The target is the ribonuclease P protein component from Bacillota.

Target sequence: MRAETLQRNEEFQELYRHGRSYVGRCVVVYALARGAGGTRVGFTVGKKVGHAVERNRVRRRLREIYRLLYPELASGFDLVIVARGRAKAAPHGVLAGELKGLLRRAGVLAGEEKNA

Starting binder: EELEERLERLLEELREVERYAGSDAVDERVVDRLEDRLEELEPNVTNEEQERLLNRVAEVFWKIYLYFEARQQGFVFYSGPEDIAEEIEEDNQ

Predicted starting complex, target first:
Amino acid sequence: MRAETLQRNEEFQELYRHGRSYVGRCVVVYALARGAGGTRVGFTVGKKVGHAVERNRVRRRLREIYRLLYPELASGFDLVIVARGRAKAAPHGVLAGELKGLLRRAGVLAGEEKNA
Amino acid sequence: EELEERLERLLEELREVERYAGSDAVDERVVDRLEDRLEELEPNVTNEEQERLLNRVAEVFWKIYLYFEARQQGFVFYSGPEDIAEEIEEDNQ
């Protein structure tokens, strides 16, 4: 099964207009509550991480962390996860903990209420 | 120059750039410069007022960044863990 590309201007405009950003030191989570359907995620890596090899490595690390967190996520969200430059050298536990914490703040964790 | 003033000026600049988000006026050089400014100031934050200002700056910047990235490349969305695992294999080839 292949991933769906968000190329339609209308879907992106909804994410941009109504989504919120949750900013960590290594990672940014941009989240929109769509209300229905499975939660979808996109990944991007900031230029400050480095060249293509470094960026691909960080992207792969984030995808793996997210995949392991997926069973804990609520449905109905569109997410974009951005790796900041600090992600390049971040220990796995730091990166995983920060991503999970940002998802919690965004209200994306199943069975948990969003904190203020 | 005090850190609060530098953060406020960056926030003002970001708000002006945001007015043109999604246009050709907001190109890679503009985005890189703003990110550099944010990253230069971030480590210097030591109190709650500065942190609040930094949070406002960061939220506006990363919204601009997201729109810039979407316009340049779009985003590939994954619907579930099997889709993510498949992409990881493709990246390794």

All the structures and binding effects described here are computed, and none has been measured.

The first round makes E18Y, W62S, A70I and D91Q in the starting binder, our initial template, and the predicted verdict is greatly reduced binding. Binder W62, on helix 3, covers target V23, V28, V82 and R84, whereas serine hardly reaches that surface. Uncovering those valines probably costs most, though the edits come together. Binder Y18 gains contact with target Y16, I70 stays against target F12, and Q91 gives up a salt bridge to target R63.

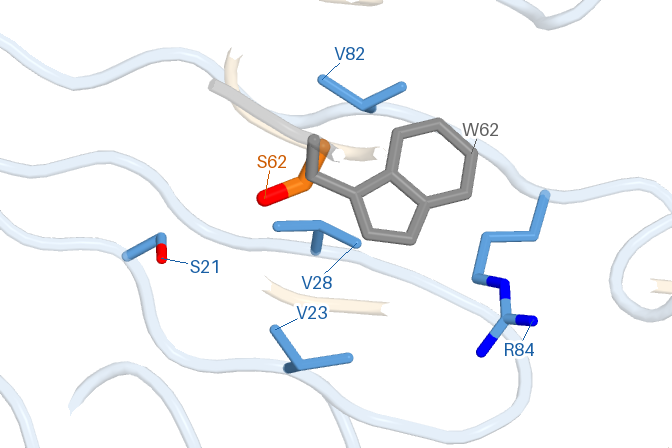
W62S beside target S21, V23, V28, V82 and R84, with the old side chain gray, the new one orange and target residues blue. Here and below, any dashes link polar atoms that lie close in one sampled model; a bond that most other predictions lack is treated as absent in the text.

For the K63E and F75K variant, we'd expect binding far weaker than the template's. The model cannot place this binder reliably, so only the old contacts guide us. Binder K63 lies against target Y16 and Y30, and F75, on the binder's strand, against target F12, T44 and V80. Either reversing the first charge or bringing a charge into the second, largely nonpolar site could be responsible.

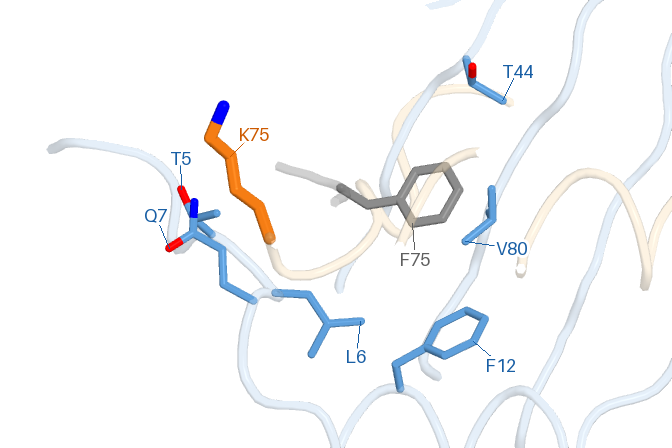
F75K laid onto the template's pose, near target L6, F12, T44 and V80.

Given E39K and F75H, predicted binding drops. Binder H75 still meets target F12, but loses target T44 and V80 and the backbone pairing with target L6, bonding to target R8 instead. Histidine may be too polar for this site. On helix 2, binder K39 gains a hydrogen bond to the backbone of target K48, though it also adds positive charge beside a basic patch.

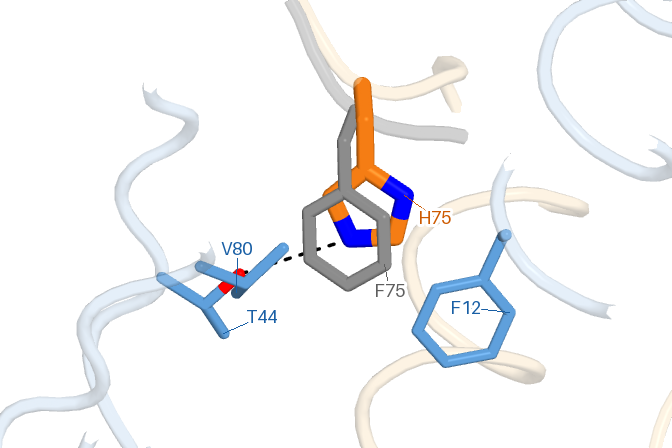
F75H with target F12, T44 and V80.

Next come D32W, Y67W, G74W and S79L, and the computed verdict is a large loss. No dependable pose emerges. In the template, binder D32 pairs with target K47, Y67 sits against target F12, Q13 and Y16, and S79 bonds to target Y70. So much added bulk may not fit, but I can't single out an edit.

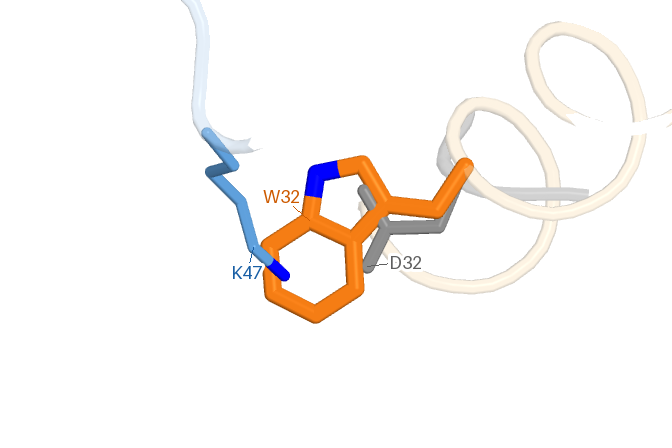
D32W laid onto the template's pose, beside target K47.

From what the model says, Y65Q, F75M, F77Q and S79N likely diminish binding severely. Binder F77 normally lies among target L6, R40, V41, G42 and V80 while its backbone pairs with target E4; glutamine keeps only R40. Binder M75 retains target F12 and V80 but loses its own backbone pairing, which suggests that the rings help seat the strand. Binder Q65 also lets go of target V82, and N79 loses the bond to target Y70.

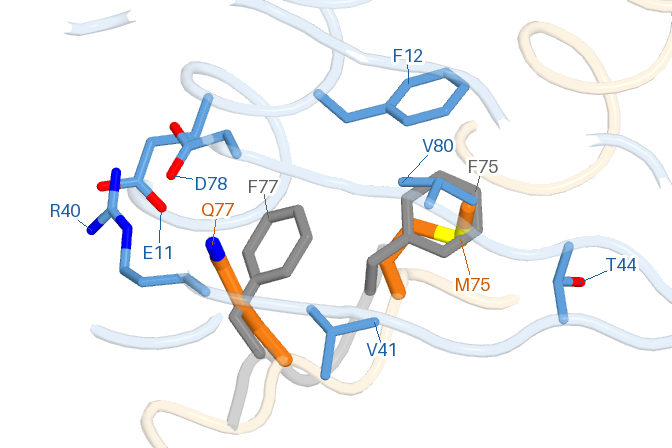
F77Q and F75M among target F12, R40, V41, T44 and V80.

Following G80S and P81V, the modelled complex shows essentially unchanged binding. At the start of binder helix 4, valine touches target R67 and Y70 just as proline does, so another small nonpolar residue seems to serve. Binder position 80 makes little contact either way.

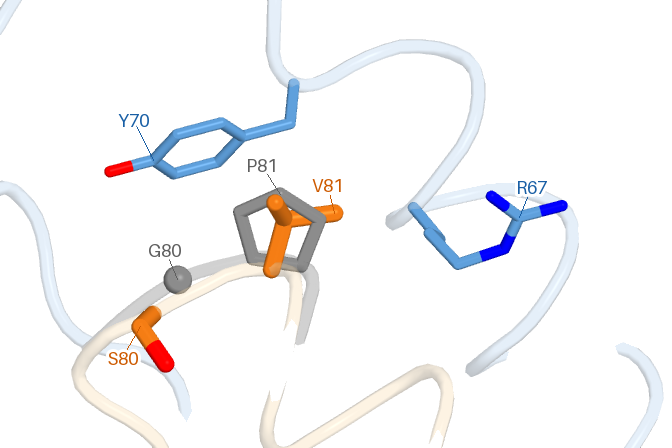
P81V and G80S next to target R67 and Y70.

The predicted verdict on L54W and L66V is improved binding, and this variant becomes the template. Both sit on binder helix 3. W54 just reaches target V23, where leucine made no lasting contact, while V66 keeps target Y30 and V80 and releases F12. Binder E39 also gains a salt bridge to target R84. The smaller valine may let the helix settle better, but these modest changes don't establish the cause.

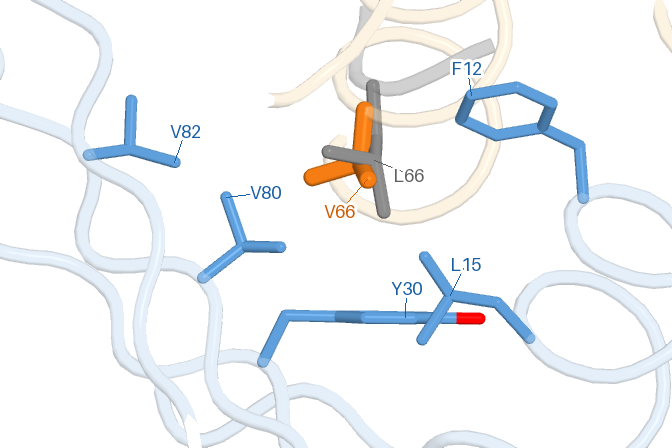
L66V among target F12, L15, Y30, V80 and V82.

With D32L and E87D, we'd expect binding on par with the template's. Binder D32 only brushes target K48 in this pose, and leucine stays similarly peripheral. The shorter binder D87 loses a salt bridge to target R63, which appears dispensable.

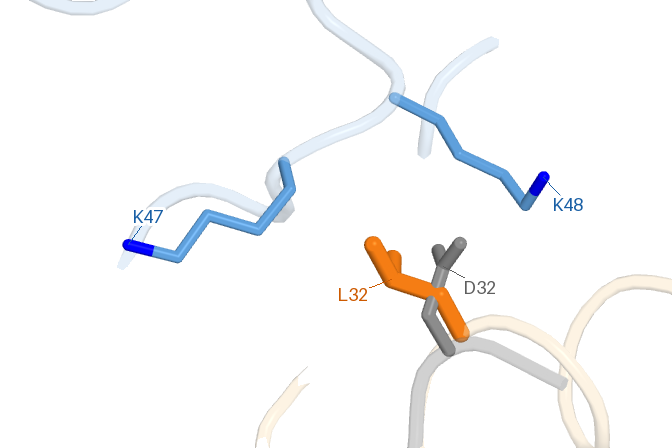
D32L near target K47 and K48.

Computed binding stays level given E69S, R71L, F77Y and E87Y. Binder Y77 keeps target R40 and V41 and adds D78, so this site seems to accept either ring. Binder S69 loses a hydrogen bond to target T44 and Y87 the bridge to target R63, with no apparent net cost. Binder position 71 stays clear of the target.

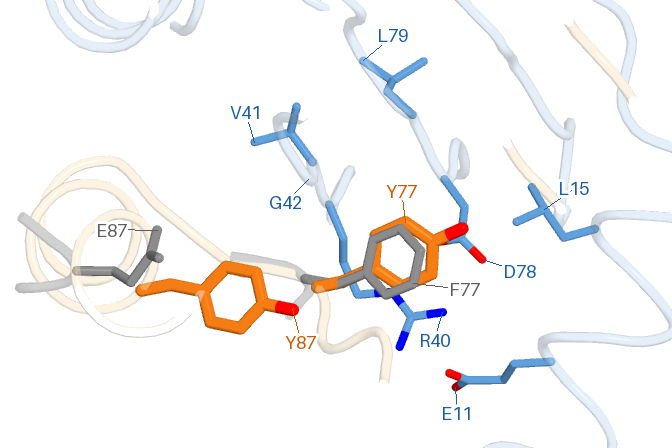
F77Y and E87Y, with target residues including R40, V41, G42 and D78.

E59Q, K63M, F77Y and D91N come out as a predicted loss. Binder M63 still lies against target Y16 and Y30, but lacks the amine that lets lysine bond to the Y16 backbone. That is my leading suspect, since binder Y77 was tolerated before and here gains contacts. Binder Q59 keeps its bond to target S21, and N91 merely grazes target R63.

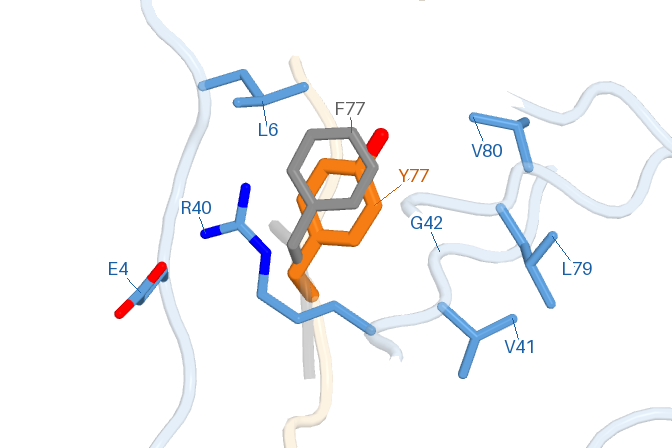
F77Y among target E4, L6, R40, V41, G42 and V80.

According to the model, W62F and Q73H likely enhance binding, and both are carried forward. Binder F62 keeps target V23, V28 and R84 while giving up V82, and H73 has no persistent contact. The smaller ring may fit the valine patch more comfortably, although the contacts alone don't explain the gain.

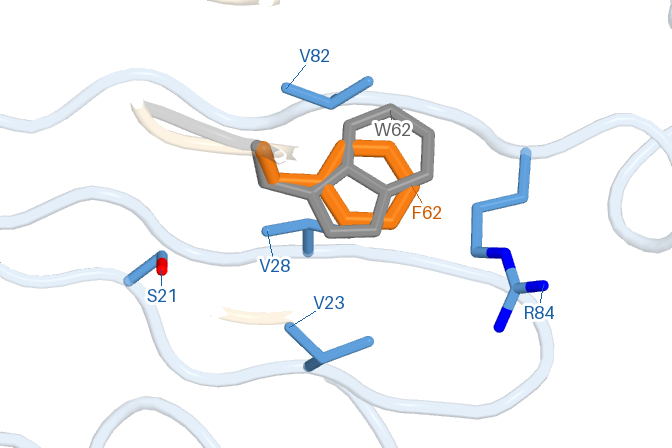
W62F against target S21, V23, V28, V82 and R84.

Following E28Y, F62M, Y67F and Y78V, the complex shows badly impaired binding in the prediction. Binder Y28 forfeits a salt bridge to target K47, and M62 slips from target V23 and R84 toward V82. Binder F67 trades target Q13 and Y16 for F12. Binder V78 keeps its backbone pairing with target V41 but loses the ring's contacts with target A3, V41 and F43. Several anchors weaken at once, and the damage may be shared.

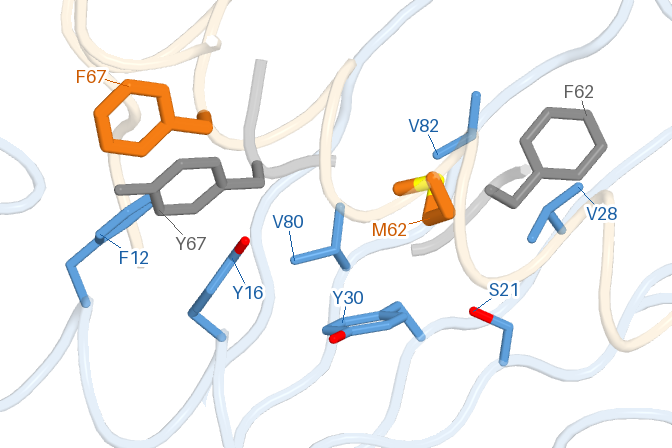
F62M and Y67F with target F12, Y16, V28, Y30 and V82.

The computed verdict on A85I and E86A is unchanged binding. On helix 4, binder I85 rests against target R67 and I88 picks up target E64, while position 86 stays out of contact. Extra packing at this edge seems to buy little.

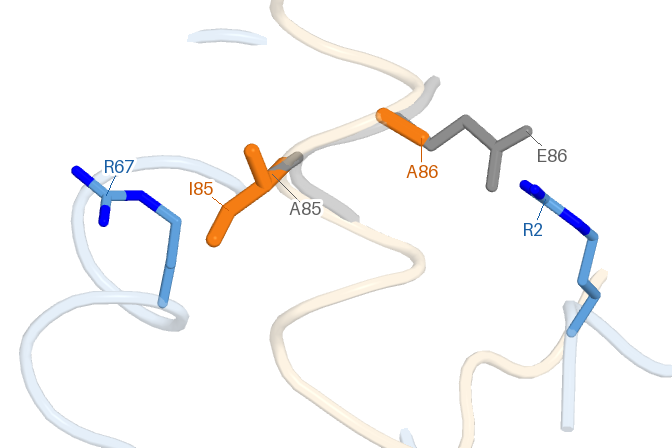
A85I and E86A near target R2 and R67.

For E28F, Y67R, F77H and D83L, we'd expect much weaker binding than the template's. The pose is too uncertain to read. The edits remove binder E28's partnership with target K47, replace the ring against target Y16 with a charge, and make the well-enclosed binder position 77 more polar. Any of these could hurt; binder D83 only skims target R2.

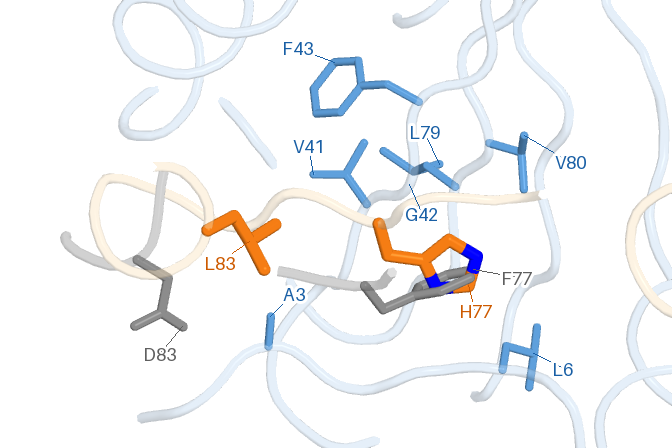
F77H and D83L laid onto the template's pose, near target A3, L6, V41, F43 and V80.

Given F62V, K63I, E69D and V76A, predicted binding drops steeply, and the binder shifts on the target. Binder V62 touches only target V82, I63 loses target Y30, and D69 touches target T44 without the hydrogen bond. Binder A76 remains marginal. Binder W54, E59 and V66 also lose contacts as Y65 moves toward target T44, V45 and G46. Short, branched side chains at 62 and 63 may be unable to hold helix 3 in place.

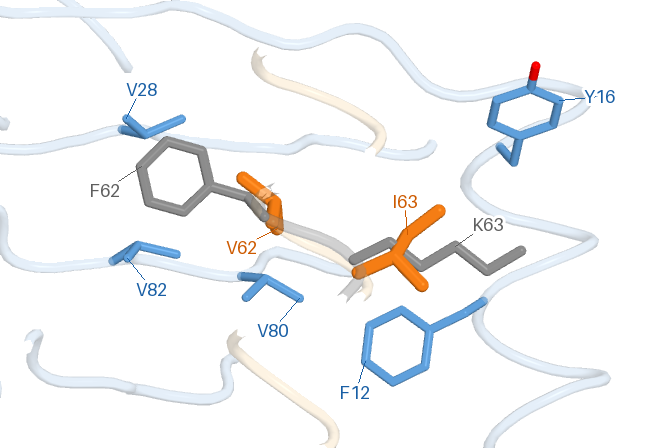
F62V and K63I, with the old binder laid onto the new pose, near target F12, Y16, V28, V80 and V82.

K63E with Y67Q registers as a large predicted loss, and the model finds no convincing placement. Binder K63 and Y67 both lean on target Y16, with the lysine also reaching target Y30. Shorter polar residues plausibly leave this aromatic surface poorly covered.

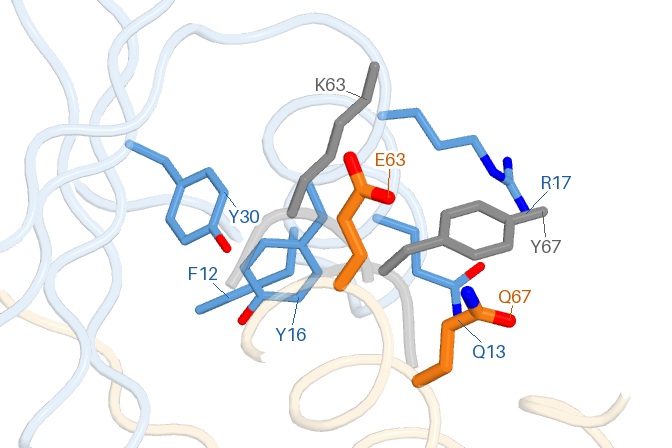
K63E and Y67Q with target F12, Q13, Y16, R17 and Y30.

The model suggests that A21I, G22F, S79G and N92D enhance binding, so they enter the template. In the loop after binder helix 1, I21 now presses against target Y16, and F22 spreads over target Q13, Y16 and R17, where glycine offered nothing. Binder G79 loses the bond to target Y70, and D92 makes no regular contact. Binder K63 gains a bond to the backbone of target G19, while Y67 and E69 lose their hydrogen bonds. The newly covered helix surface is the likeliest source of the gain.

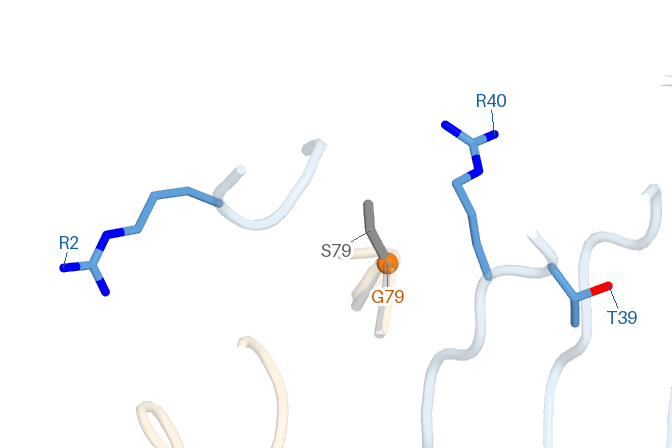
S79G near target R2, T39 and R40.

Following F22A, D32T, Y78W and I88Y, the modelled complex shows impaired binding. Binder A22 abandons target Y16 and R17, which fits a useful role for the phenylalanine. It doesn't prove one, because binder T32 also loses a salt bridge to target K47 and Y88 leaves target R63. Binder W78 preserves the contacts with target A3 and V41.

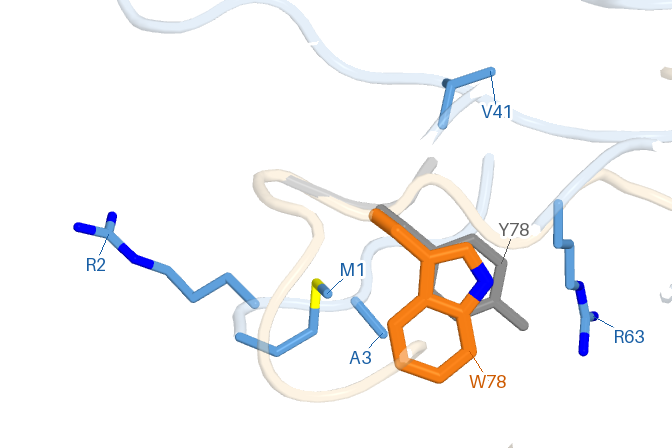
Y78W with target M1, R2, A3, V41 and R63.

The predicted verdict on F62M and V66T is greatly reduced binding. Binder M62 again leaves target V23 and R84. Binder V66 touches target L15, Y30 and V80, but T66 keeps only V80. Threonine is about the size of valine, so its hydroxyl may be unwelcome in this nonpolar site, though the lost ring could matter as much.

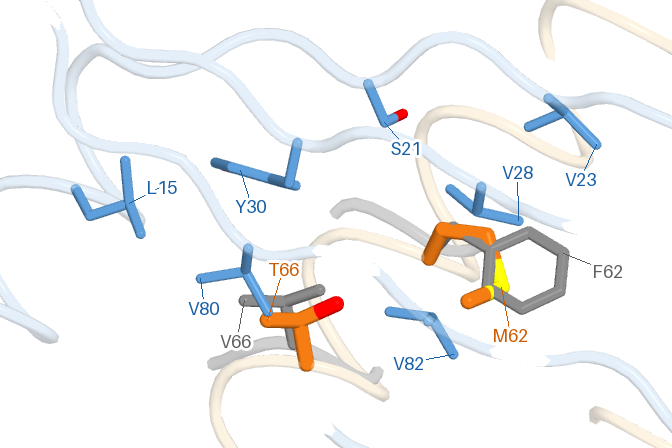
F62M and V66T among target L15, V23, V28, Y30, V80 and V82.

The best design overall carries A21I, G22F, L54W, W62F, L66V, Q73H, S79G and N92D. Its modelled interface is confident, and its predicted binding is far better than the starting binder's.

Final binder: EELEERLERLLEELREVERYIFSDAVDERVVDRLEDRLEELEPNVTNEEQERLWNRVAEVFFKIYVYFEARQHGFVFYGGPEDIAEEIEEDDQ

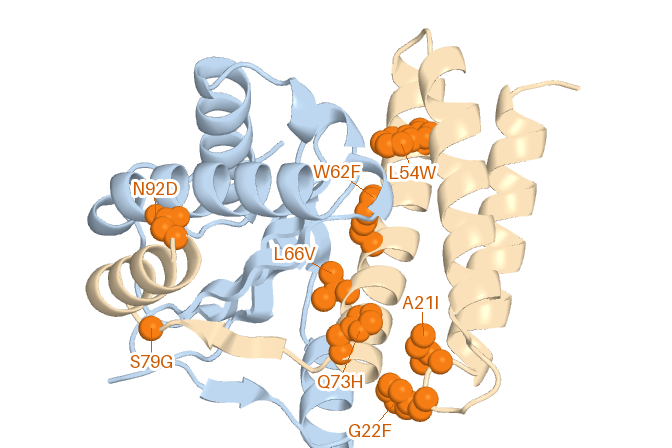
The final complex, with the target pale blue, the binder pale orange and the side chains that differ from the start as orange spheres.

The predictions favor a binder that covers the nonpolar face of the target's sheet with helix 3 and pairs a strand with target E4, L6 and V41. On that helix, they favor an aromatic at binder 62, with phenylalanine in the best design, over target V23 and V28, and a compact hydrophobe at 66 against target Y30 and V80. Binder K63 and Y67 belong against target Y16, since every variant replacing either is predicted to bind less well. On the strand, the preference is for phenylalanine at binder 75, phenylalanine or tyrosine at 77, and probably tyrosine at 78.

Around this core, the predictions favor nonpolar bulk at binder 21 and 22 over target Y16, and the best design keeps helix 2 acidic opposite target K47, K48 and R84. Binder positions 80, 81 and 85 to 87 look forgiving. Avoid small or flexible residues at binder 62, an acid at 63, and more polar replacements at 66, 75 or 77, apart from tyrosine at 77. Because the edits always come in groups, the preferences that recur across rounds deserve the most trust.